Designing a minibinder against a DUF177 protein

The target is a DUF177 domain-containing protein from Mycoplasmatota.

Target sequence: MKWTIHELKKKVYSDNEIDQVIDLKAFLSDDFVDLIDISSTSIKGYYEYIKAEDVYAFYLKVQTILTMLCSITLKEVKINLDFDTDLYFSETNDDDDIHLIEGITIDLNPYIFSEIITEKPMRVISPDADKEFHEEKDTIDETEVLENSPFAKLKK

Starting binder sequence: MDLKKYLKKMIKKLEKLSSSKRGKKIVKKFKRWMEQILKEDETEDEYNIKIIESYFNQFEKVLKFYKKRKFFKKID

A model of the two together, with the target as the first chain:
């Protein structure tokens, strides 16, 4: 989801609505141990140009489905995300909350992916995992765990 | 290694990268999640430790992406 600054300036008063489906799968990497997949992502909203600040402001509703791993059983769980976000870009304004435009193009895709990583749950638990967790917890010797280290589980 | 000391070091690294309101929001979310994991799961599972490290790497990558754009402008 990418525009030139020229396109944005030309359309801002007549066609500033955003309604697109994007593919963010290319941003998935091995760093995302519990994030297996991301569906087609729906982006709906609009943008404006704030002339006084020289800022392009994007107001977006993001909808997607994540496939994540259950923290206990490692089973796949589908997670629905539906959230709003604001993204700000400028050629000249160097405020820490405003992203600088590289060249003549604004590409929202990497920023939208970063918002999804921020908004997703940090862990997921399936109903089956809740039963297994209780059984495993009953067998753990609390004294041994505390004495060995805060990372006693890493001894496996 | 002391788990609390390890997590504090991770948080300090992320805070060093977070100058924007969005960067500070990411650090706040990481702190809240770390507290939840330590309270609920007691980090007794090797998989949970790997997840903690994965999220640190994810957020560090995001924050470096935002800072890199600002940093490159100053160099050029």
């Amino acid at each position: 989801m990418k525009w030139t600054i020229h396109e944005l300036k030309k359309k801002v008063y007549s066609d500033n609505e955003i309604d697109q489906v994007i593919d963010l799968k290319a941003f998935l990497s091995d760093d995302f141990v519990d994030l297996i997949d991301i569906s087609s992502t729906s982006i709906k909203g609009y943008y404006e140009y704030i002339k006084a600040e020289d800022v392009y402001a994007f107001y977006l509703k993001v909808q997607t489905i994540l496939t994540m791993l259950c923290s206990i059983t490692l089973k796949e769980v589908k997670i629905n995300l539906d959230f709003d976000t604001d993204l700000y870009f400028s050629e000249t304004n160097d405020d820490d909350d405003i992203h600088l435009i590289e060249g003549i193009t604004i590409d929202l895709n990497p920023y939208i992916f970063s918002e999804i990583i921020t908004e997703k749950p940090m862990r997921v638990i399936s109903p089956d995992a809740d039963k297994e967790f209780h059984e495993e917890k009953d067998t753990i010797d609390e004294t041994e765990v505390l004495e060995n280290s805060p990372f006693a589980k890493l001894k496996k | 290694m002391d788990l609390k000391k390890y997590l504090k070091k991770m948080i300090k690294k992320l805070e060093k990268l977070s100058s924007s309101k969005r960067g500070k929001k990411i650090v706040k979310k990481f702190k809240r999640w770390m507290e939840q994991i330590l309270k609920e799961d007691e980090t007794e599972d090797e998989y949970n430790i790997k997840i903690i490290e994965s999220y640190f790497n994810q957020f560090e990558k995001v924050l470096k992406f935002y800072k890199k754009r600002k940093f490159f402008k100053k160099i050029d």

All structures and outcomes here are computed rather than measured, with each change in binding reflecting how a structure prediction model rates that variant's interface.

The first variant carries Leu3→Phe in the binder's first helix, and predicted binding is unchanged. Neither side chain makes lasting contact with the target, so the larger ring seems to have little to offer. The binder moves and its Lys70 gains a hydrogen bond to the backbone of target Asp95, but the starting design remains the current lead.

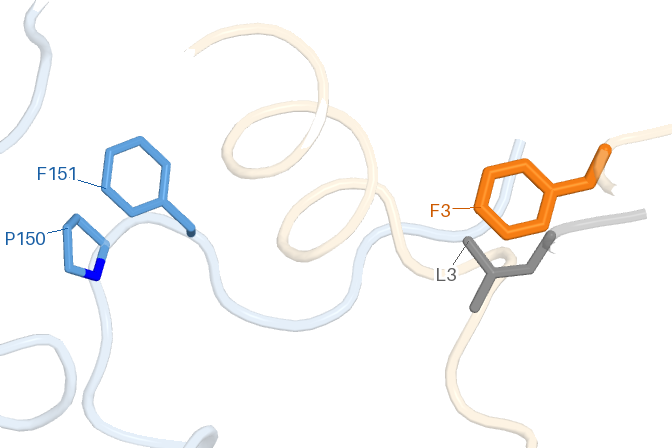
Leu3→Phe, with the old side chain in gray, the new one in orange and target residues Pro150 and Phe151 in blue. Here and below, any dashes link polar atoms that lie close in one sampled model; the discussion ignores those that don't recur across predictions.

With Lys29→Tyr in the second helix, the modelled interaction gets weaker. The lysine rests against target Thr118 and hydrogen bonds to the backbone of Thr118, Glu119 and Lys120, where a target helix ends. Exposed carbonyl oxygens at such a spot suit a flexible, positive donor, which tyrosine probably cannot imitate. The variant cannot be placed reliably, so its contacts are unknown.

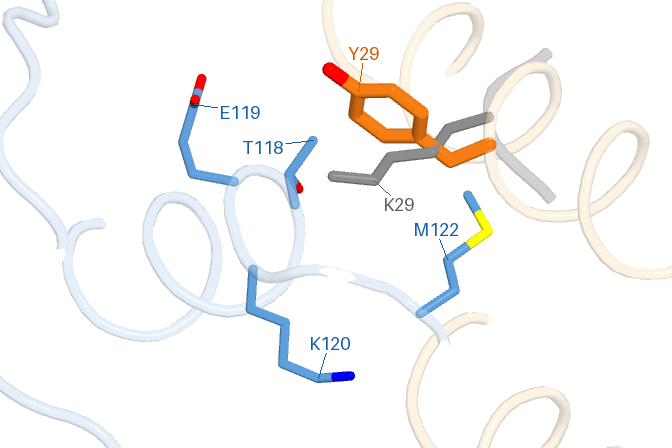
Lys29→Tyr with target Thr118, Glu119, Lys120 and Met122.

Lys70→His, in the binder's tail, is predicted to be neutral. A salt bridge to target Asp96 dwindles to a glancing contact, and as the binder repositions, its Lys25 loses a salt bridge to target Glu119. Neither charge pair appears essential.

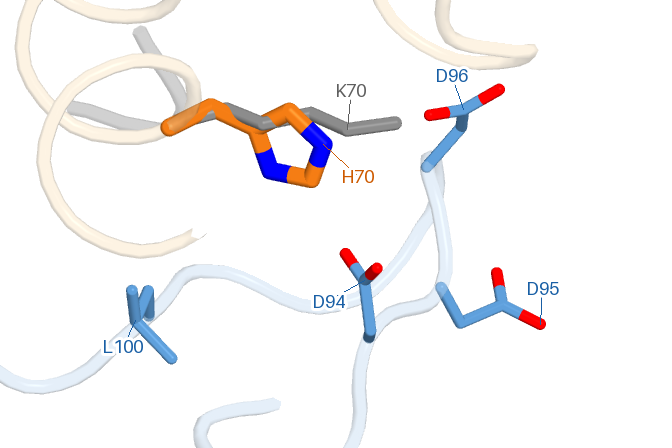
Lys70→His with target Asp94, Asp95, Asp96 and Leu100.

Phe65→Leu in the third helix leaves predicted affinity about where it was. The ring lies against target Pro110 and Tyr111, whereas leucine finds no consistent partner. The binder settles differently, and new contacts, including its Ile51 against target Val33, may offset the loss.

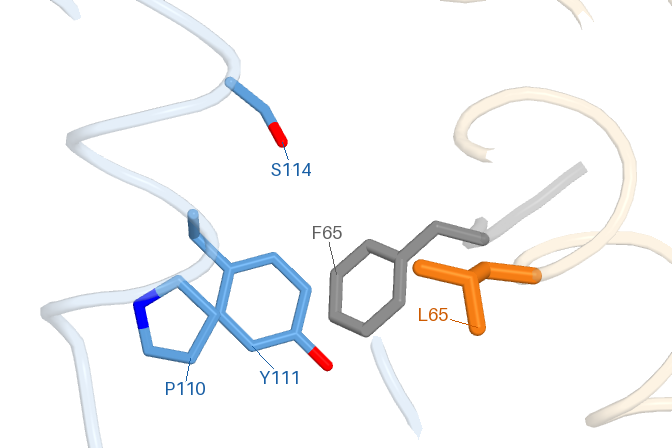
Phe65→Leu with target Pro110, Tyr111 and Ser114.

Predicted binding is unchanged by Ile49→Gln. This third-helix position does not engage the target with either a hydrophobic or a polar side chain, which may be why it tolerates both.

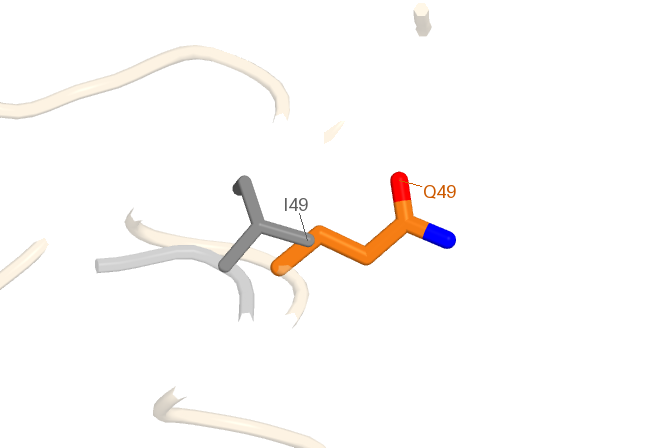
Ile49→Gln, with the old binder overlaid on the new pose and no target residue near enough to draw.

Arg22→Asp, early in the second helix, gives a poorer predicted binder. The arginine forms a salt bridge with target Glu115 and a hydrogen bond to the backbone of target Asp86. The model finds no dependable arrangement for the variant, but a short, negative side chain would plausibly be repelled by these acidic neighbors.

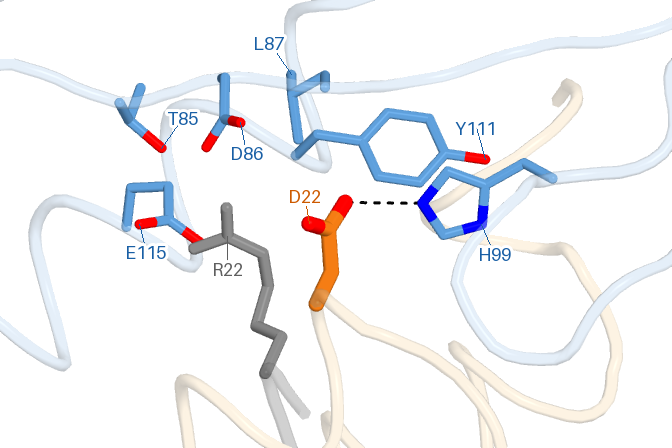
Arg22→Asp with target residues including Asp86, His99 and Glu115.

Predicted affinity is lower for Gln58→Arg/Lys61→His in the third helix. In the current lead, Gln58 nestles against target Phe32 and Ile117, while Lys61 pairs with target Asp31. Arginine may crowd the first site, or the mostly uncharged histidine may give up the salt bridge. With both changed and the variant's placement uncertain, the cause stays open.

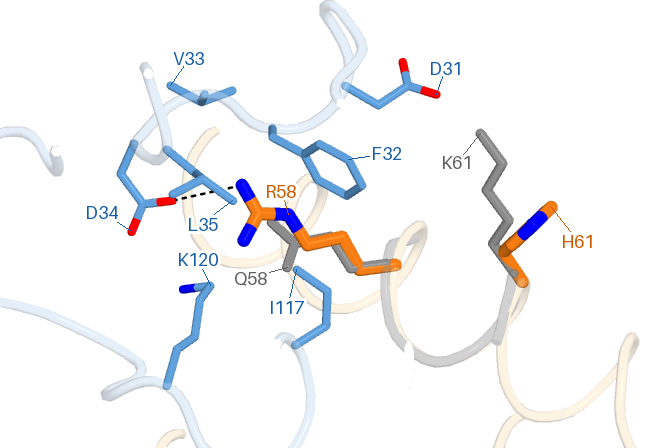
Gln58→Arg/Lys61→His with target residues including Asp31, Phe32 and Ile117.

Phe65→Met is predicted to be neutral. Methionine keeps the contact with target Tyr111 but lets go of Pro110, and binder Ile51 again moves against target Val33. Together with the leucine result, this suggests that position 65 does not need an aromatic ring.

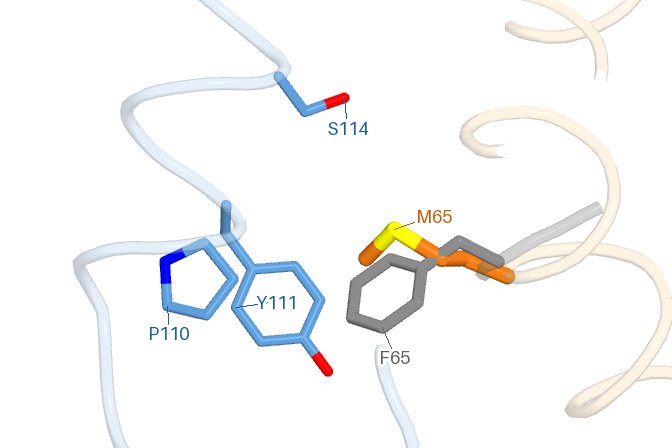
Phe65→Met with target Pro110, Tyr111 and Ser114.

With Tyr66→His, the modelled interaction holds steady. Tyrosine, at the end of the third helix, leans on target His99 and Tyr111. Histidine leaves Tyr111 but stays against His99 and hydrogen bonds to it. The binder also moves, and its gains and losses elsewhere seem to balance.

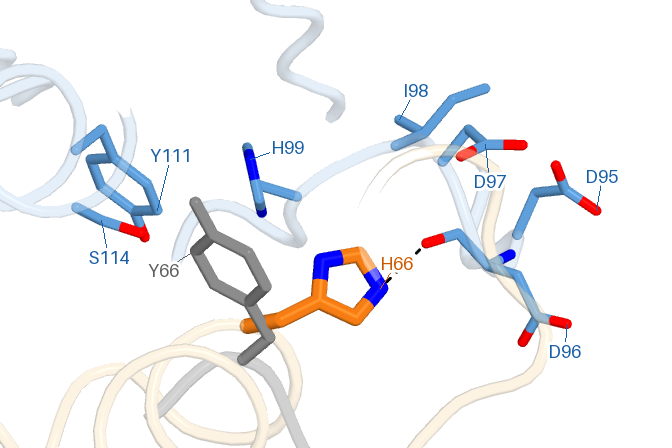
Tyr66→His with target residues including His99, Tyr111 and Ser114.

Val62→Lys/Arg69→Met is predicted to be deleterious. Binder Val62 sits against Ser114 on a target helix, and Arg69, in the binder's tail, makes a salt bridge to target Glu102 and a hydrogen bond to Tyr111. Forcing a long, charged residue between helices could be costly, as could removing the arginine's polar contacts. No trustworthy structure emerges to separate these ideas, and the starting design is still the current lead.

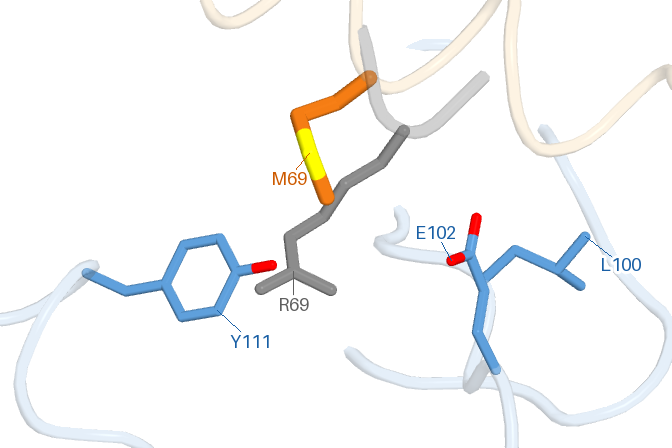
Arg69→Met with target Leu100, Glu102 and Tyr111.

With Lys29→Arg, the modelled interaction gets stronger, and this variant becomes the current lead. Arginine keeps the hydrogen bonds to the backbone of target Thr118 and Lys120 and also lies against Met122. The binder adjusts, so that its Tyr66 hydrogen bonds to target Glu115 and its Tyr47 to the backbone of target Ser71. Unlike tyrosine at position 29, arginine remains a flexible, positive donor while adding surface, a likely reason for the gain.

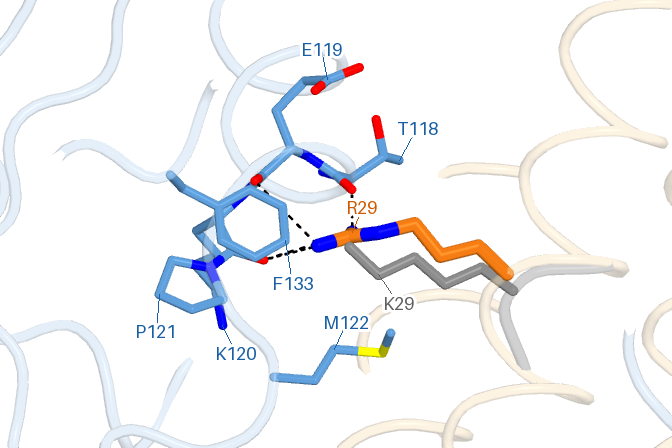
Lys29→Arg with target residues including Thr118, Lys120 and Met122, the old binder overlaid on the new pose.

Adding Tyr47→Asn/Tyr55→Asn in the third helix yields a better predicted binder, and both substitutions are carried forward. Asn47 only grazes target Ser71, where tyrosine made a hydrogen bond. Asn55 loses the hydrogen bond to target Asp34 but still touches Met122 and bonds to its backbone. Binder Phe30 now reaches target Met122, and binder Ile51 meets target Ser71 and Arg123. Smaller side chains may let the helices seat better, though neither substitution can be credited alone.

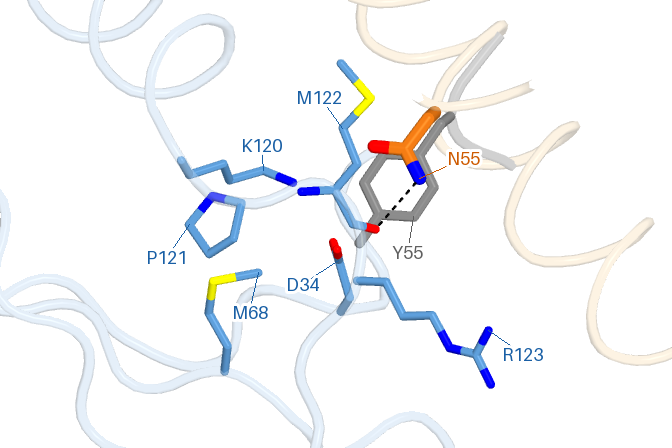
Tyr55→Asn with target residues including Asp34, Met122 and Arg123.

Predicted binding is reduced by Arg22→Asn/Phe30→Met. Asn22 offers target Glu115 a hydrogen bond in place of a salt bridge, while Met30 stays against target Met122 as the ring did. The missing charge pair is one plausible cost and a looser fit at position 30 is another.

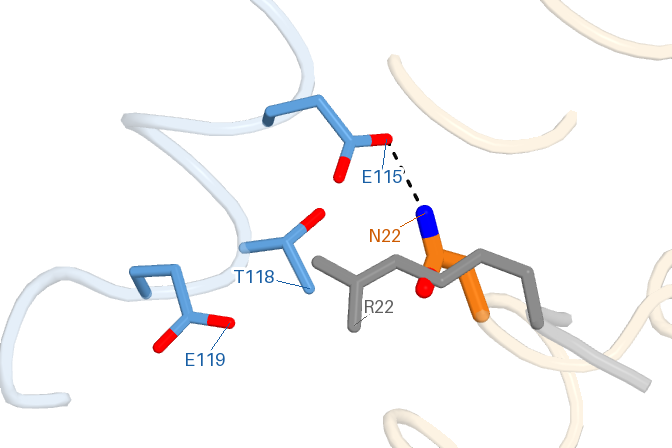
Arg22→Asn with target Glu115, Thr118 and Glu119.

For Phe30→His/Asn47→Gln, predicted affinity is much lower. His30 hardly reaches target Met122, while Gln47 settles against target Leu74. The binder is displaced, and its Ser19, Ser20 and Ile37 lose contact with target Asp96, Asp97 and Arg123, respectively. A polar ring is probably a poor partner for methionine, although Gln47 may share the blame.

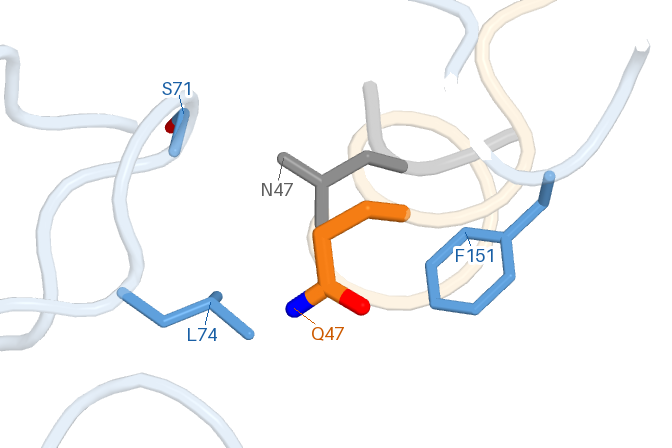
Asn47→Gln with target Ser71, Leu74 and Phe151, the old binder overlaid on the new pose.

Ser19→Thr/Arg22→Tyr leaves predicted binding unchanged and is not kept. Thr19, in the loop before the second helix, hydrogen bonds to target Asp96, which serine simply touched. Tyr22 gives up the salt bridge to target Glu115 but bonds to the backbone of Asp86 and lies against Leu87, Asp97 and His99. New contacts can apparently make up for the missing charge. Binder Phe30 also leaves target Met122, so that contact seems replaceable too.

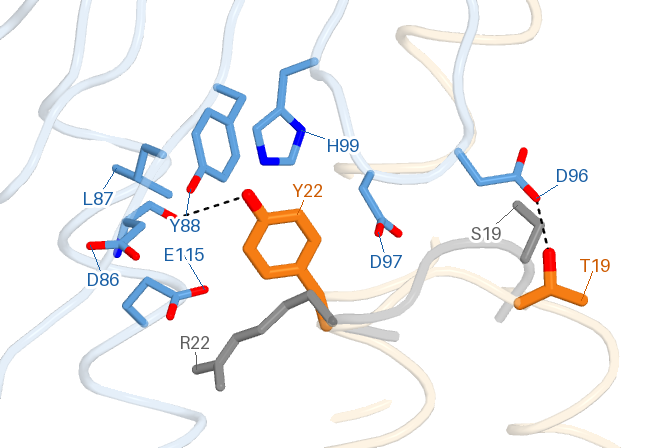
Ser19→Thr/Arg22→Tyr with target residues including Asp86, Leu87, Asp96, Asp97 and His99.

The Phe59→Glu/Lys61→Ile variant is a poorer predicted binder. Phe59 covers target Thr118 and Met122, whereas glutamate merely brushes Met122. Ile61 touches target Asp31 and Phe32 but cannot make lysine's salt bridge to Asp31. Either the lost hydrophobic cover or the lost charge pair could be responsible.

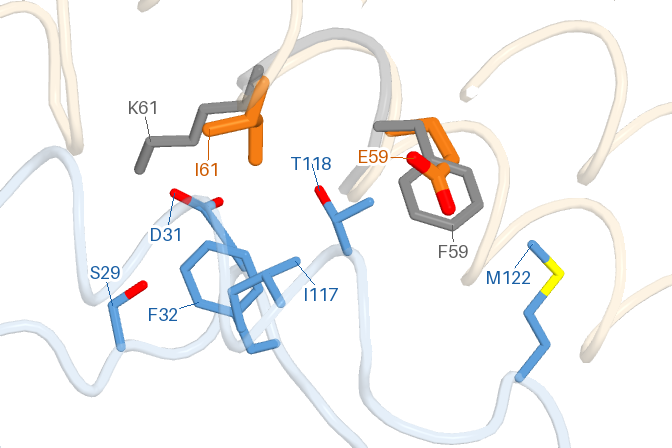
Phe59→Glu/Lys61→Ile with target residues including Asp31, Phe32, Thr118 and Met122.

Glu46→Lys in the third helix is predicted to be beneficial and joins the current lead. Neither residue has a stable target partner, and binder Asn48 loses a hydrogen bond to target Arg123, so the contacts do not explain the gain. A more positive binder may simply suit this acid-rich target.

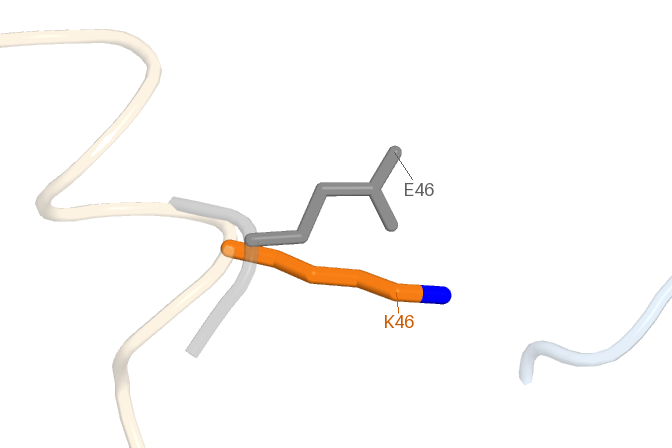
Glu46→Lys, with the old binder overlaid on the new pose and no target residue near enough to draw.

With Glu40→Gln in the second helix, the modelled interaction gets weaker. Neither side chain holds on to the target in this background. Elsewhere, hydrogen bonds form while binder Ile37 comes away from target Arg123, leaving no clear explanation. Removing a negative charge evidently does not help everywhere.

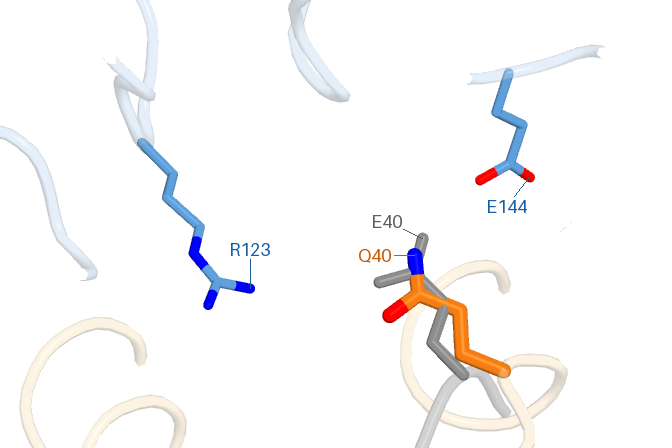
Glu40→Gln with target Arg123 and Glu144.

Arg22→Lys/Ile75→Lys is predicted to be neutral, so the current lead stands. Lys22 preserves the salt bridge to target Glu115 and adds hydrogen bonds to Thr85 and the backbone of Asp86, apparently a fair substitute for arginine. Position 75, in the binder's tail, has no regular target contact before or after.

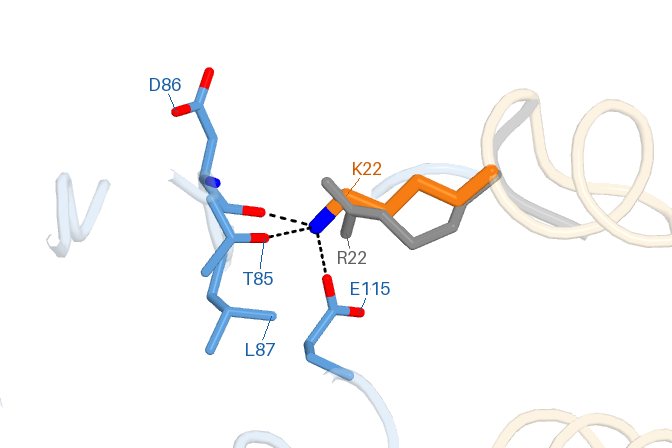
Arg22→Lys with target Thr85, Asp86, Leu87 and Glu115, the old binder overlaid on the new pose.

The best design overall is Lys29→Arg/Glu46→Lys/Tyr47→Asn/Tyr55→Asn. It is a far better predicted binder than the starting design, and its interface is modelled with confidence.

Final binder sequence: MDLKKYLKKMIKKLEKLSSSKRGKKIVKRFKRWMEQILKEDETEDKNNIKIIESNFNQFEKVLKFYKKRKFFKKID

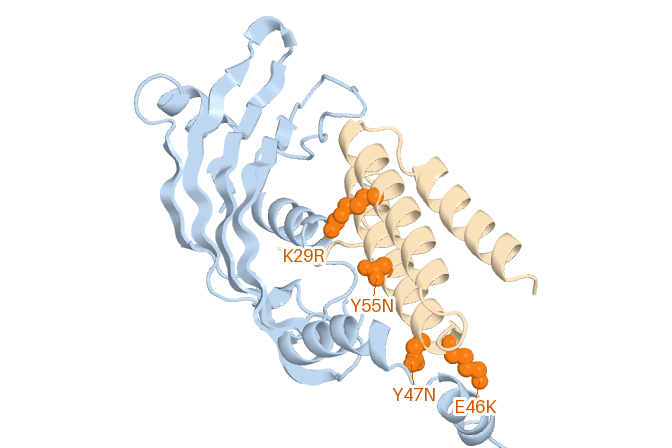
The whole final complex, with the target in pale blue, the binder in pale orange and the side chains that differ from the start as orange spheres.

The predictions favor a binder whose second and third helices grip the target from Pro110 to Arg123. Target Met122 is central, surrounded by binder Arg29, Phe30, Trp33, Asn55 and Phe59. Position 29 does best with arginine, which also bonds to the target backbone. Phenylalanine is favored at 30 and 59 and asparagine at 47 and 55, though these preferences come from paired substitutions. Lysine at 46 helps without steady contact.

Around that center, the favored design sets Gln58 against target Phe32, a compact Val62 against the target helix, and Lys61 beside target Asp31. Binder position 22 suits arginine or lysine facing target Glu115, or possibly a tyrosine with contacts of its own. Binder positions 3, 49, 65, 66 and 70 tolerate the substitutions tried.

The predictions argue against aspartate at binder position 22, tyrosine at 29 and glutamine at 40. With less certainty, they also discourage polar replacements for the rings at 30 and 59, long positive side chains at 58 and 62, and removing the charge at 61.